Side-chain variation in a minibinder against a Sphingomonas YbjN domain-containing protein

The target is a YbjN domain-containing protein from Sphingomonas, or possibly one domain of it: MSVGSPAQQGRRRNGGGTMRFFIHCLAIALGLASAGAASAQDKMLDLSKPSNVASALMAAGYKAVLKQNSRNEPYILSSSNGTDFTIEFYGCKGQSDCGSYQFTSWYKPDPLFTVAFANEWNVAKRFLKVAIDKDGNLNEYMDFTAVGTISQQNFADIVDWYKVMDAELAKFIDGKRPAK

The starting design is a minibinder of 72 residues: DDRRSQTKDEVVETLKLMLHQEYGGDAVEYEDVEEFVDGALEDDEDALEELKELFGDNFEIVLNFIKRSLKQ

Here is the predicted structure of the unmutated complex.
């Protein structure tokens, strides 16, 4: 529940027509041509910044809705396989400079969701792990350090791993249901 | 098709929050972003230049995201 913070109260900048009034001719011809030889996939990312994670998701072709919860902590809503997932951030200084991030989603309680069920998945499958919380939900998650930088290509592959393994988990759950 | 579920309001608010996290200021300073998104969908050169000034190196990523999310 990332609600808009009233932090905007710090300045009396109105809806700022000033930037609209200035056609910034100086920016037109400029340094845009100096875009480097590196492809977008080689771009190195500082993923300690949630805005950079959002733009990296955009570049990888995913939904990216950057939000703040009621404690002003950042998170991102995205989707794969027709369902929503969240990227949670941890160890942040305010709303940025976070130490880690986690892809996560969950399933509501089901008699299938036992410790043995979760352990069978976790032993057999890489990347995406599951756990049953105190309310009986099956949580799925992948955790990453935000220390250092990684390429856009690496990040896009991480998201693809989440997407693939999320689909595999759905198949695993479905395969455990009683035949009718 | 997951990308097709975003609304224009969600796109605009995401872009505003990205700018706020990058440069500070309050949400009122970025209220023109919706106008620039609308213009970008019409390939309005002035709107494209405003988005380029705001997003810098992320301009192409943001532009493609806008068009992918809202134009189709």
């Amino acid at each position: 529940m990332s609600v808009g913070s009233p932090a905007q109260q710090g300045r009396r900048r109105n809806g700022g027509g000033t930037m609209r009034f200035f056609i910034h001719c100086l920016a037109i011809a400029l340094g845009l041509a100096s875009a480097g030889a590196a492809s977008a996939q080689d771009k190195m990312l500082d993923l300690s910044k949630p805005s950079n994670v959002a733009s990296a998701l955009m570049a990888a072709g995913y939904k990216a809705v950057l939000k703040q919860n009621s404690r002003n902590e950042p998170y991102i809503l995205s989707s794969s396989n027709g369902t929503d997932f969240t990227i949670e951030f941890y160890g942040c200084k305010g709303q940025s400079d976070c130490g880690s991030y986690q892809f996560t989603s969950w399933y509501k309680p089901d008699p299938l969701f036992t410790v043995a069920f979760a352990n069978e998945w976790n032993v057999a499958k890489r990347f995406l792990k599951v756990a049953i919380d105190k309310d009986g939900n099956l949580n799925e998650y992948m955790d990453f350090t935000a220390v250092g930088t990684i390429s856009q290509q690496n990040f896009a592959d991480i998201v693809d791993w989440y997407k693939v393994m999320d689909a595999e988990l759905a198949k695993f759950i479905d395969g455990k249901r009683p035949a009718k | 098709d997951d990308r097709r579920s975003q609304t224009k309001d969600e796109v605009v608010e995401t872009l505003k929050l990205m700018l706020h996290q990058e440069y500070g200021g309050d949400a009122v300073e970025y209220e023109d972003v919706e106008e620039f998104v609308d213009g970008a969908l019409e390939d309005d050169e002035d709107a494209l230049e405003e988005l380029k000034e705001l997003f810098g190196d992320n301009f192409e990523i943001v532009l493609n995201f806008i068009k992918r999310s809202l134009k189709q």

The site centres on a helical stretch of the target, bearing S51, S55, M58 and A59, and on the loop and strand that follow it from G61 to Q68. Binder helix 1 meets the strand through E10, T14 and L17 and the helix through M18 and Q21, while helix 4 contributes N58, I61, F65 and R68. All structures and binding outcomes here are computed from a model's assessment of the interface, and none is measured. Each step alters the parent sequence, meaning the best design so far, and is judged against it.

The first swap, Q21->R in helix 1, makes predicted binding far weaker. The glutamine hydrogen-bonds to the backbone of target S51, whereas the arginine variant cannot be placed reliably on the target. A long, positively charged side chain may be poorly suited to the neighbourhood of target K49. The starting design remains the parent.

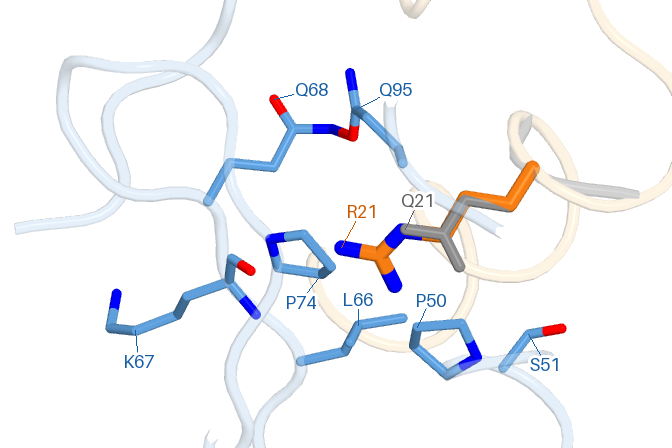
Q21->R near target P50, S51 and L66, with the old side chain in gray, the new one in orange and target residues in blue. Each close-up shows one of several predicted models, with close polar atoms joined by dashes; the text counts only contacts that most of the models share.

E31->D, in helix 2, is predicted to be neutral and is not kept. The swap shortens the side chain while preserving its charge, and neither acid has a lasting contact with the target. The binder moves and its Q21 gains a hydrogen bond to target S51, to no evident advantage.

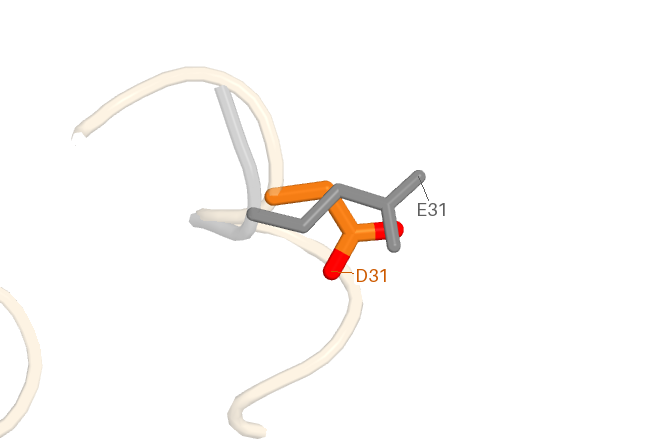
E31->D, with no target residue near enough to be drawn.

With F65->I in helix 4, the modelled interface deteriorates sharply. The phenylalanine lies against target M58, and with isoleucine the model finds no convincing arrangement of the complex. Both residues are nonpolar, which suggests that the reach or flat face of the ring matters; aromatic rings often pair well with methionine. F65 stays.

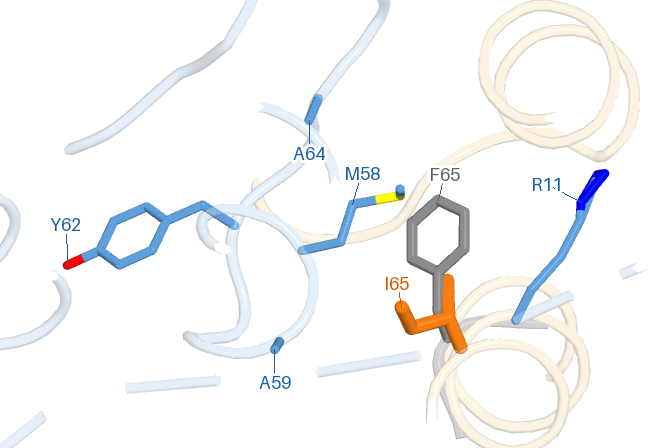
F65->I beside target M58, A59, Y62 and A64.

R3->W, in the binder's N-terminal loop, leaves predicted binding about the same. The arginine has no regular partner, while the tryptophan rests against target G61 and Y62 in a shifted pose. Binder R68 loses its own contact with G61, so one contact may simply be traded for another. The parent sequence is unchanged.

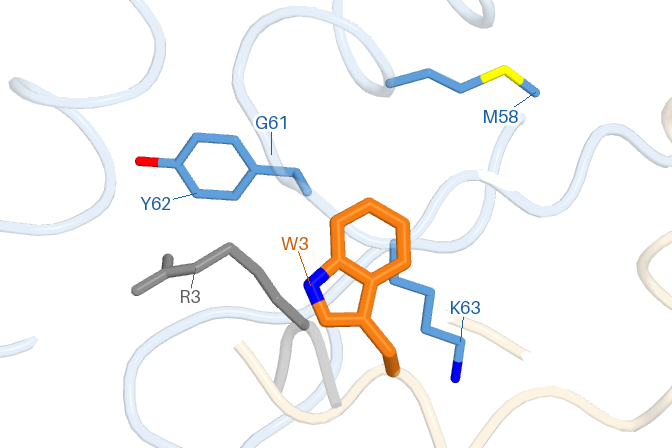
R3->W with target M58, G61, Y62 and K63.

The next step, T14->A in helix 1, is predicted to be strongly deleterious. Threonine both touches target L66 and hydrogen-bonds to its backbone. Alanine has no hydroxyl and less bulk, and the variant has no well-defined binding mode. T14, which is retained, plausibly fastens the helix to the target strand.

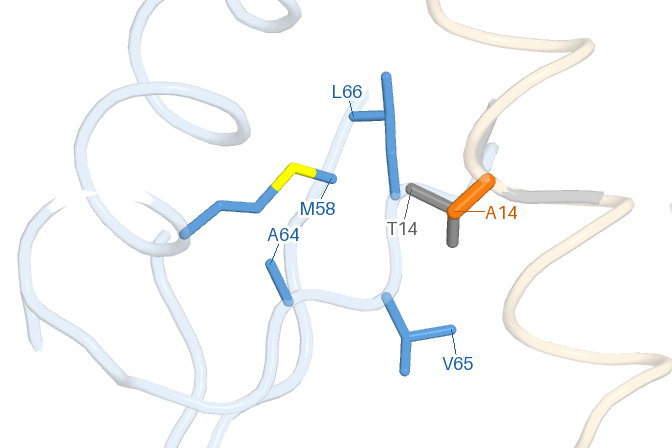
T14->A opposite target A64, V65 and L66.

The design carrying E35->Y, in helix 2, is far more likely to bind, by the model, and becomes the parent sequence. Neither glutamate nor tyrosine contacts the target consistently, so direct contacts do not explain the gain. The pose does change, and an indirect effect on the binder's fold or orientation is possible.

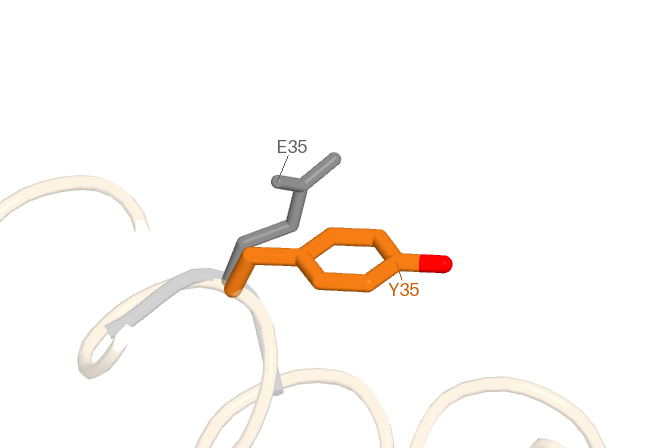
E35->Y, with no target residue within drawing range.

N58->Y, in helix 4, gives weaker predicted binding and is set aside. The asparagine hydrogen-bonds to target K43, whereas the tyrosine leans on K43 and S55 without that bond. As the binder shifts, its Q21 gains a hydrogen bond to target S51 and its M18 loses contact with target A54. The added bulk apparently fails to compensate for the lost polar interaction and the disturbed packing.

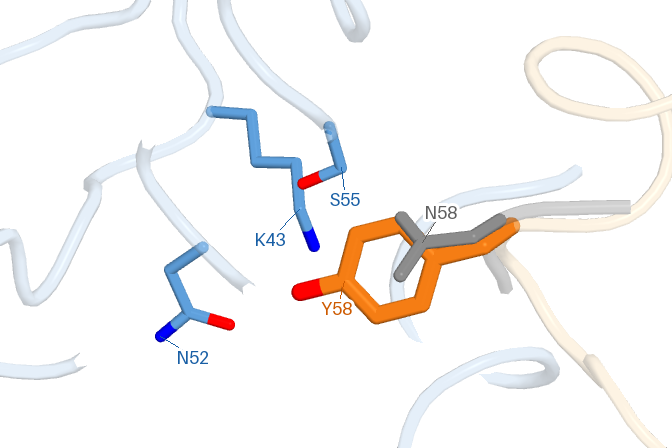
N58->Y alongside target K43, N52 and S55.

After M18->S in helix 1, the design is much less likely to bind, by the model. In the parent, the methionine spreads over S51, A54, S55 and M58 of the target helix; with serine, no dependable pose emerges. A short polar side chain probably cannot cover the surface that the long, flexible methionine buries. M18 is kept.

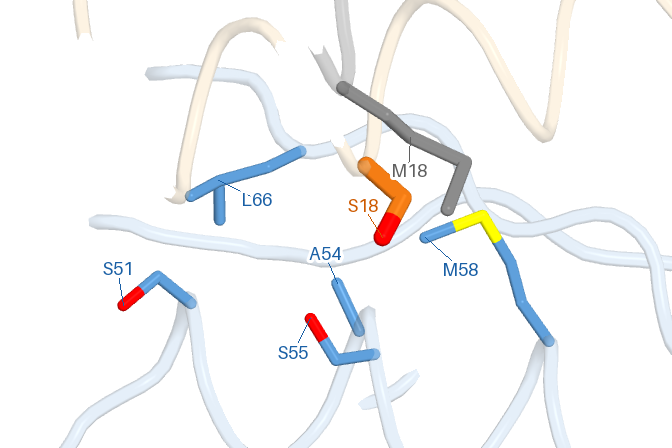
M18->S facing target S51, A54, S55 and M58.

Q21->E, in helix 1, improves the modelled interface and joins Y35 in the parent sequence. Glutamate preserves the glutamine's contact with target S51, including the backbone hydrogen bond. It adds hydrogen bonds to S51 and S96 and lies against K49 and S96, although binder M18 slips away from target A54. A carboxylate is a good acceptor for serine hydroxyls, and the nearby lysine may favor it over arginine, though no salt bridge is seen.

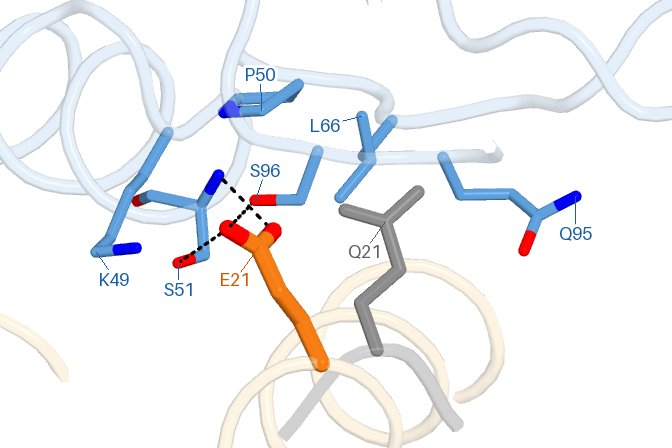
Q21->E among target K49, P50, S51 and S96.

T14->M, also in helix 1, weakens predicted binding greatly and is discarded. The threonine's packing and hydrogen bond at target L66 give way to a complex that the model cannot settle. Since a smaller and a larger nonpolar residue both fare badly, the likely requirement is a compact side chain with a hydroxyl for the target backbone.

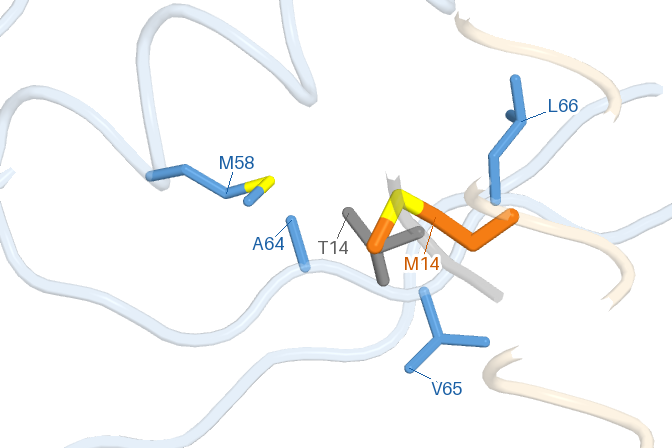
T14->M next to target M58, A64, V65 and L66.

In helix 4, F65->S is predicted to be highly deleterious. The ring in the current parent touches both M58 and A64 of the target, and the serine variant's placement is uncertain. Serine removes nearly all of the nonpolar surface, presumably leaving this patch uncovered. The swap is dropped.

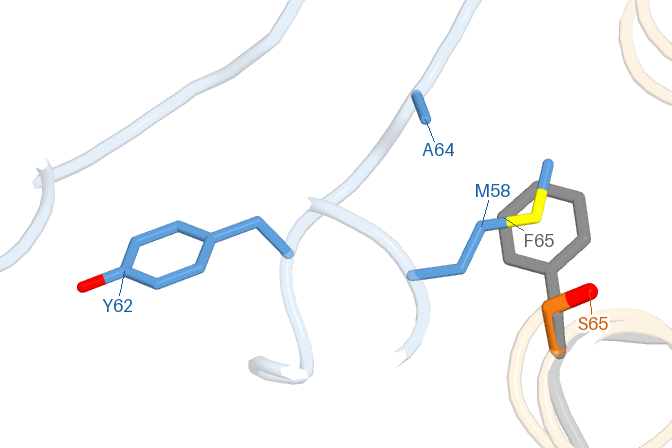
F65->S with target M58, Y62 and A64.

At the same position, F65->V makes the design far less likely to bind, by the model. No trustworthy pose replaces the one in which phenylalanine meets target M58 and A64. Valine, like isoleucine, is nonpolar but branches close to the backbone. Together, the three replacements suggest that hydrophobicity is insufficient without the size and shape of the ring, and the parent keeps F65.

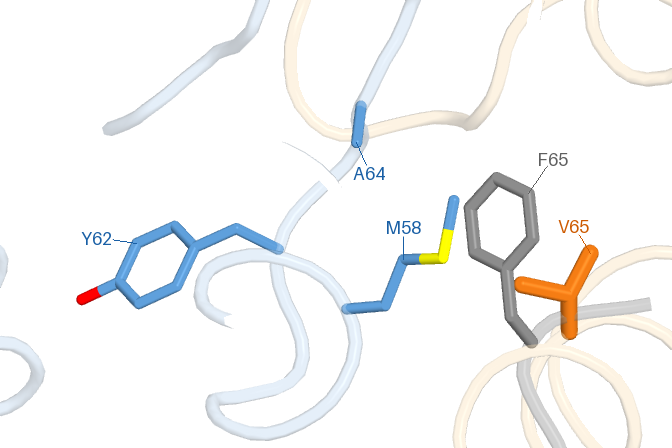
F65->V near target M58, Y62 and A64.

The paired swap R4->E + S69->W, in the N-terminal loop and helix 4 respectively, is predicted to be beneficial, and both changes are carried forward. R4 only grazes target K63, and E4 brushes just as lightly past target S79, S80 and N81. S69 has no persistent contact, whereas W69 lies against K63, and in the altered pose the backbone of binder S5 hydrogen-bonds to that lysine. The indole may cover the lysine's aliphatic stem, and removing the arginine may relieve charge repulsion, but neither swap can be credited separately.

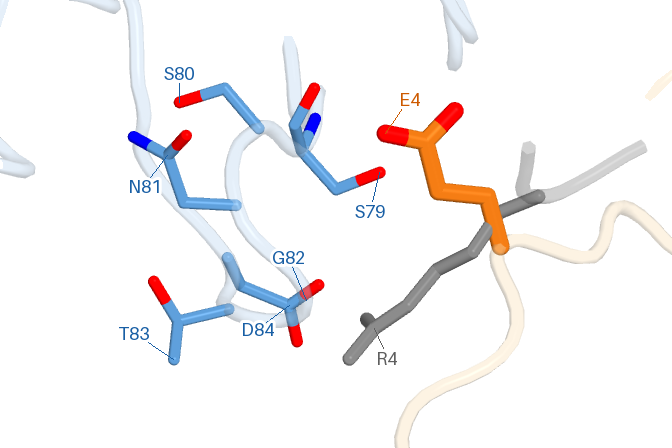
R4->E, one swap of the pair, near target S79, S80, N81 and D84.

With Q6->L in the N-terminal loop, predicted binding is stronger, and the variant becomes the parent sequence. Leucine keeps the glutamine's contacts with target K63 and V65 but gives up its hydrogen bond to the backbone of A64. The binder repositions so that its E4 meets K63, forms a salt bridge with it and hydrogen-bonds to target S79. Meanwhile the hydrogen bonds from binder S5 to K63 and from binder R68 to the backbone of target G61 disappear. The gain may come from a better nonpolar match to the valine and the lysine stem, from the new engagement of E4, or from both.

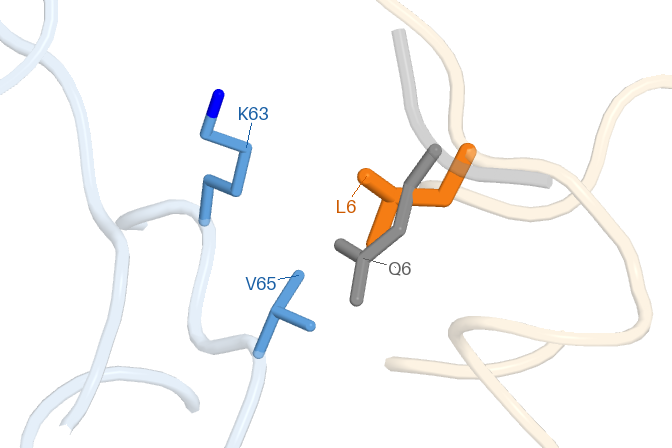
Q6->L against target K63 and V65.

I61->V, in helix 4, leaves the modelled interface about as favorable as before. Despite a shift in pose, valine reaches the same target residues, M58 and A59, so the extra carbon of isoleucine seems dispensable. With no gain from the swap, I61 stays.

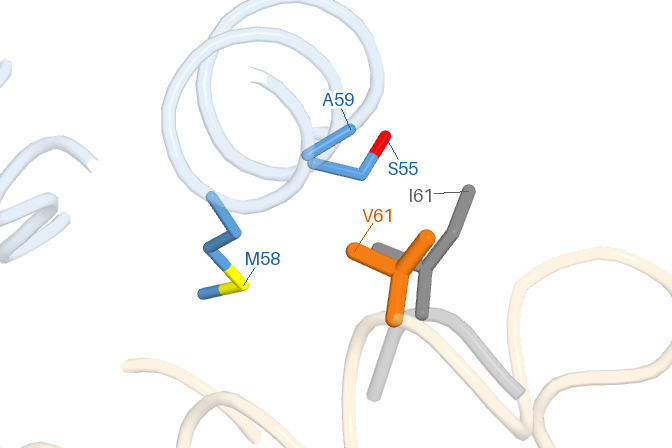
I61->V beside target S55, M58 and A59.

K52->Q, in helix 3, is predicted to be neutral and is not adopted. Neither side chain holds a contact with the target, which is consistent with the positive charge here mattering little.

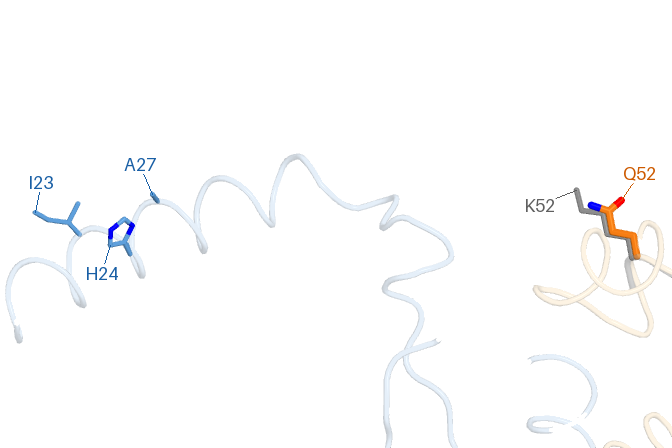
K52->Q, shown with target I23, H24 and A27.

The helix 1 variant E21->M is about as likely to bind as its parent, by the model. Methionine forfeits the glutamate's hydrogen bonds to target S51 and S96 and instead nestles against P50, S51 and L66. In the shifted pose, binder M18 regains target A54 while binder E10 leaves target V65. Nonpolar packing appears able to stand in for the polar network, but the parent retains E21.

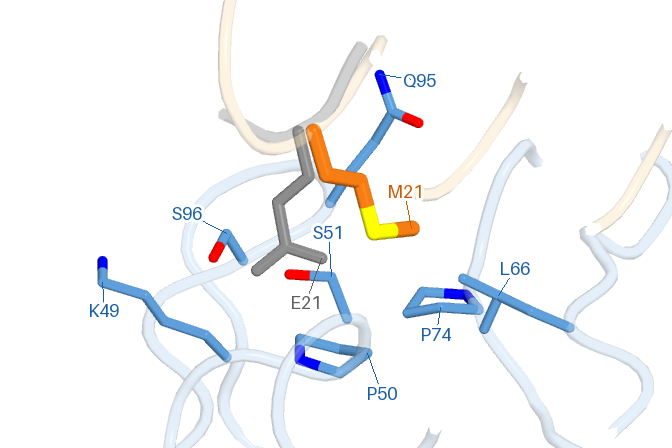
E21->M among target K49, P50, S51, L66 and S96.

E53->K reverses a charge in helix 3, and predicted binding is essentially unchanged. Neither residue engages the target steadily. Binder E4 loses its packing against target K63 at no apparent cost, and the swap is not carried forward.

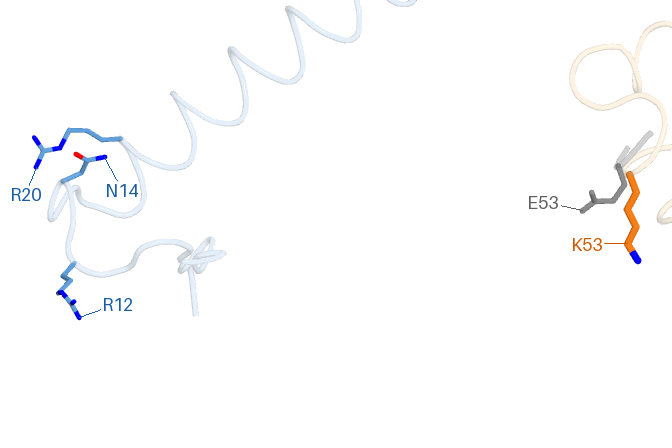
E53->K, shown with target R12, N14 and R20.

The best design overall carries R4->E + Q6->L + Q21->E + E35->Y + S69->W, and has a confidently modelled interface and far stronger predicted binding than the start: DDRESLTKDEVVETLKLMLHEEYGGDAVEYEDVEYFVDGALEDDEDALEELKELFGDNFEIVLNFIKRWLKQ

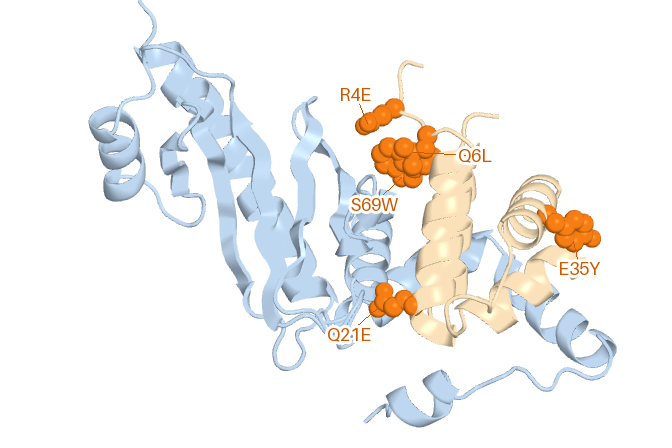
The whole final complex, with the target in pale blue, the binder in pale orange and the side chains that differ from the start as orange spheres.

For this target, the predictions favor a binder built around three residues: a compact hydroxyl-bearing T14 at the backbone of target L66, a long nonpolar M18 along the target helix, and an aromatic F65 over target M58 and A64. Around them, binder position 58 does better with a hydrogen-bonding asparagine than with tyrosine, and position 61 accepts isoleucine or valine. Position 21 is served about equally by glutamate, which bonds to target S51 and S96, and by methionine, which packs nearby. Near target K63 and V65, the model prefers leucine at position 6, along with glutamate at 4 and tryptophan at 69, the last two assessed only together. Tyrosine at 35 is strongly favored for reasons the contacts do not reveal, while the other swaps in helices 2 and 3 make little difference. The changes to avoid, by these predictions, are removing the hydroxyl at 14, cutting position 18 down to a small polar residue, replacing the ring at 65 with a smaller side chain, and placing arginine at 21.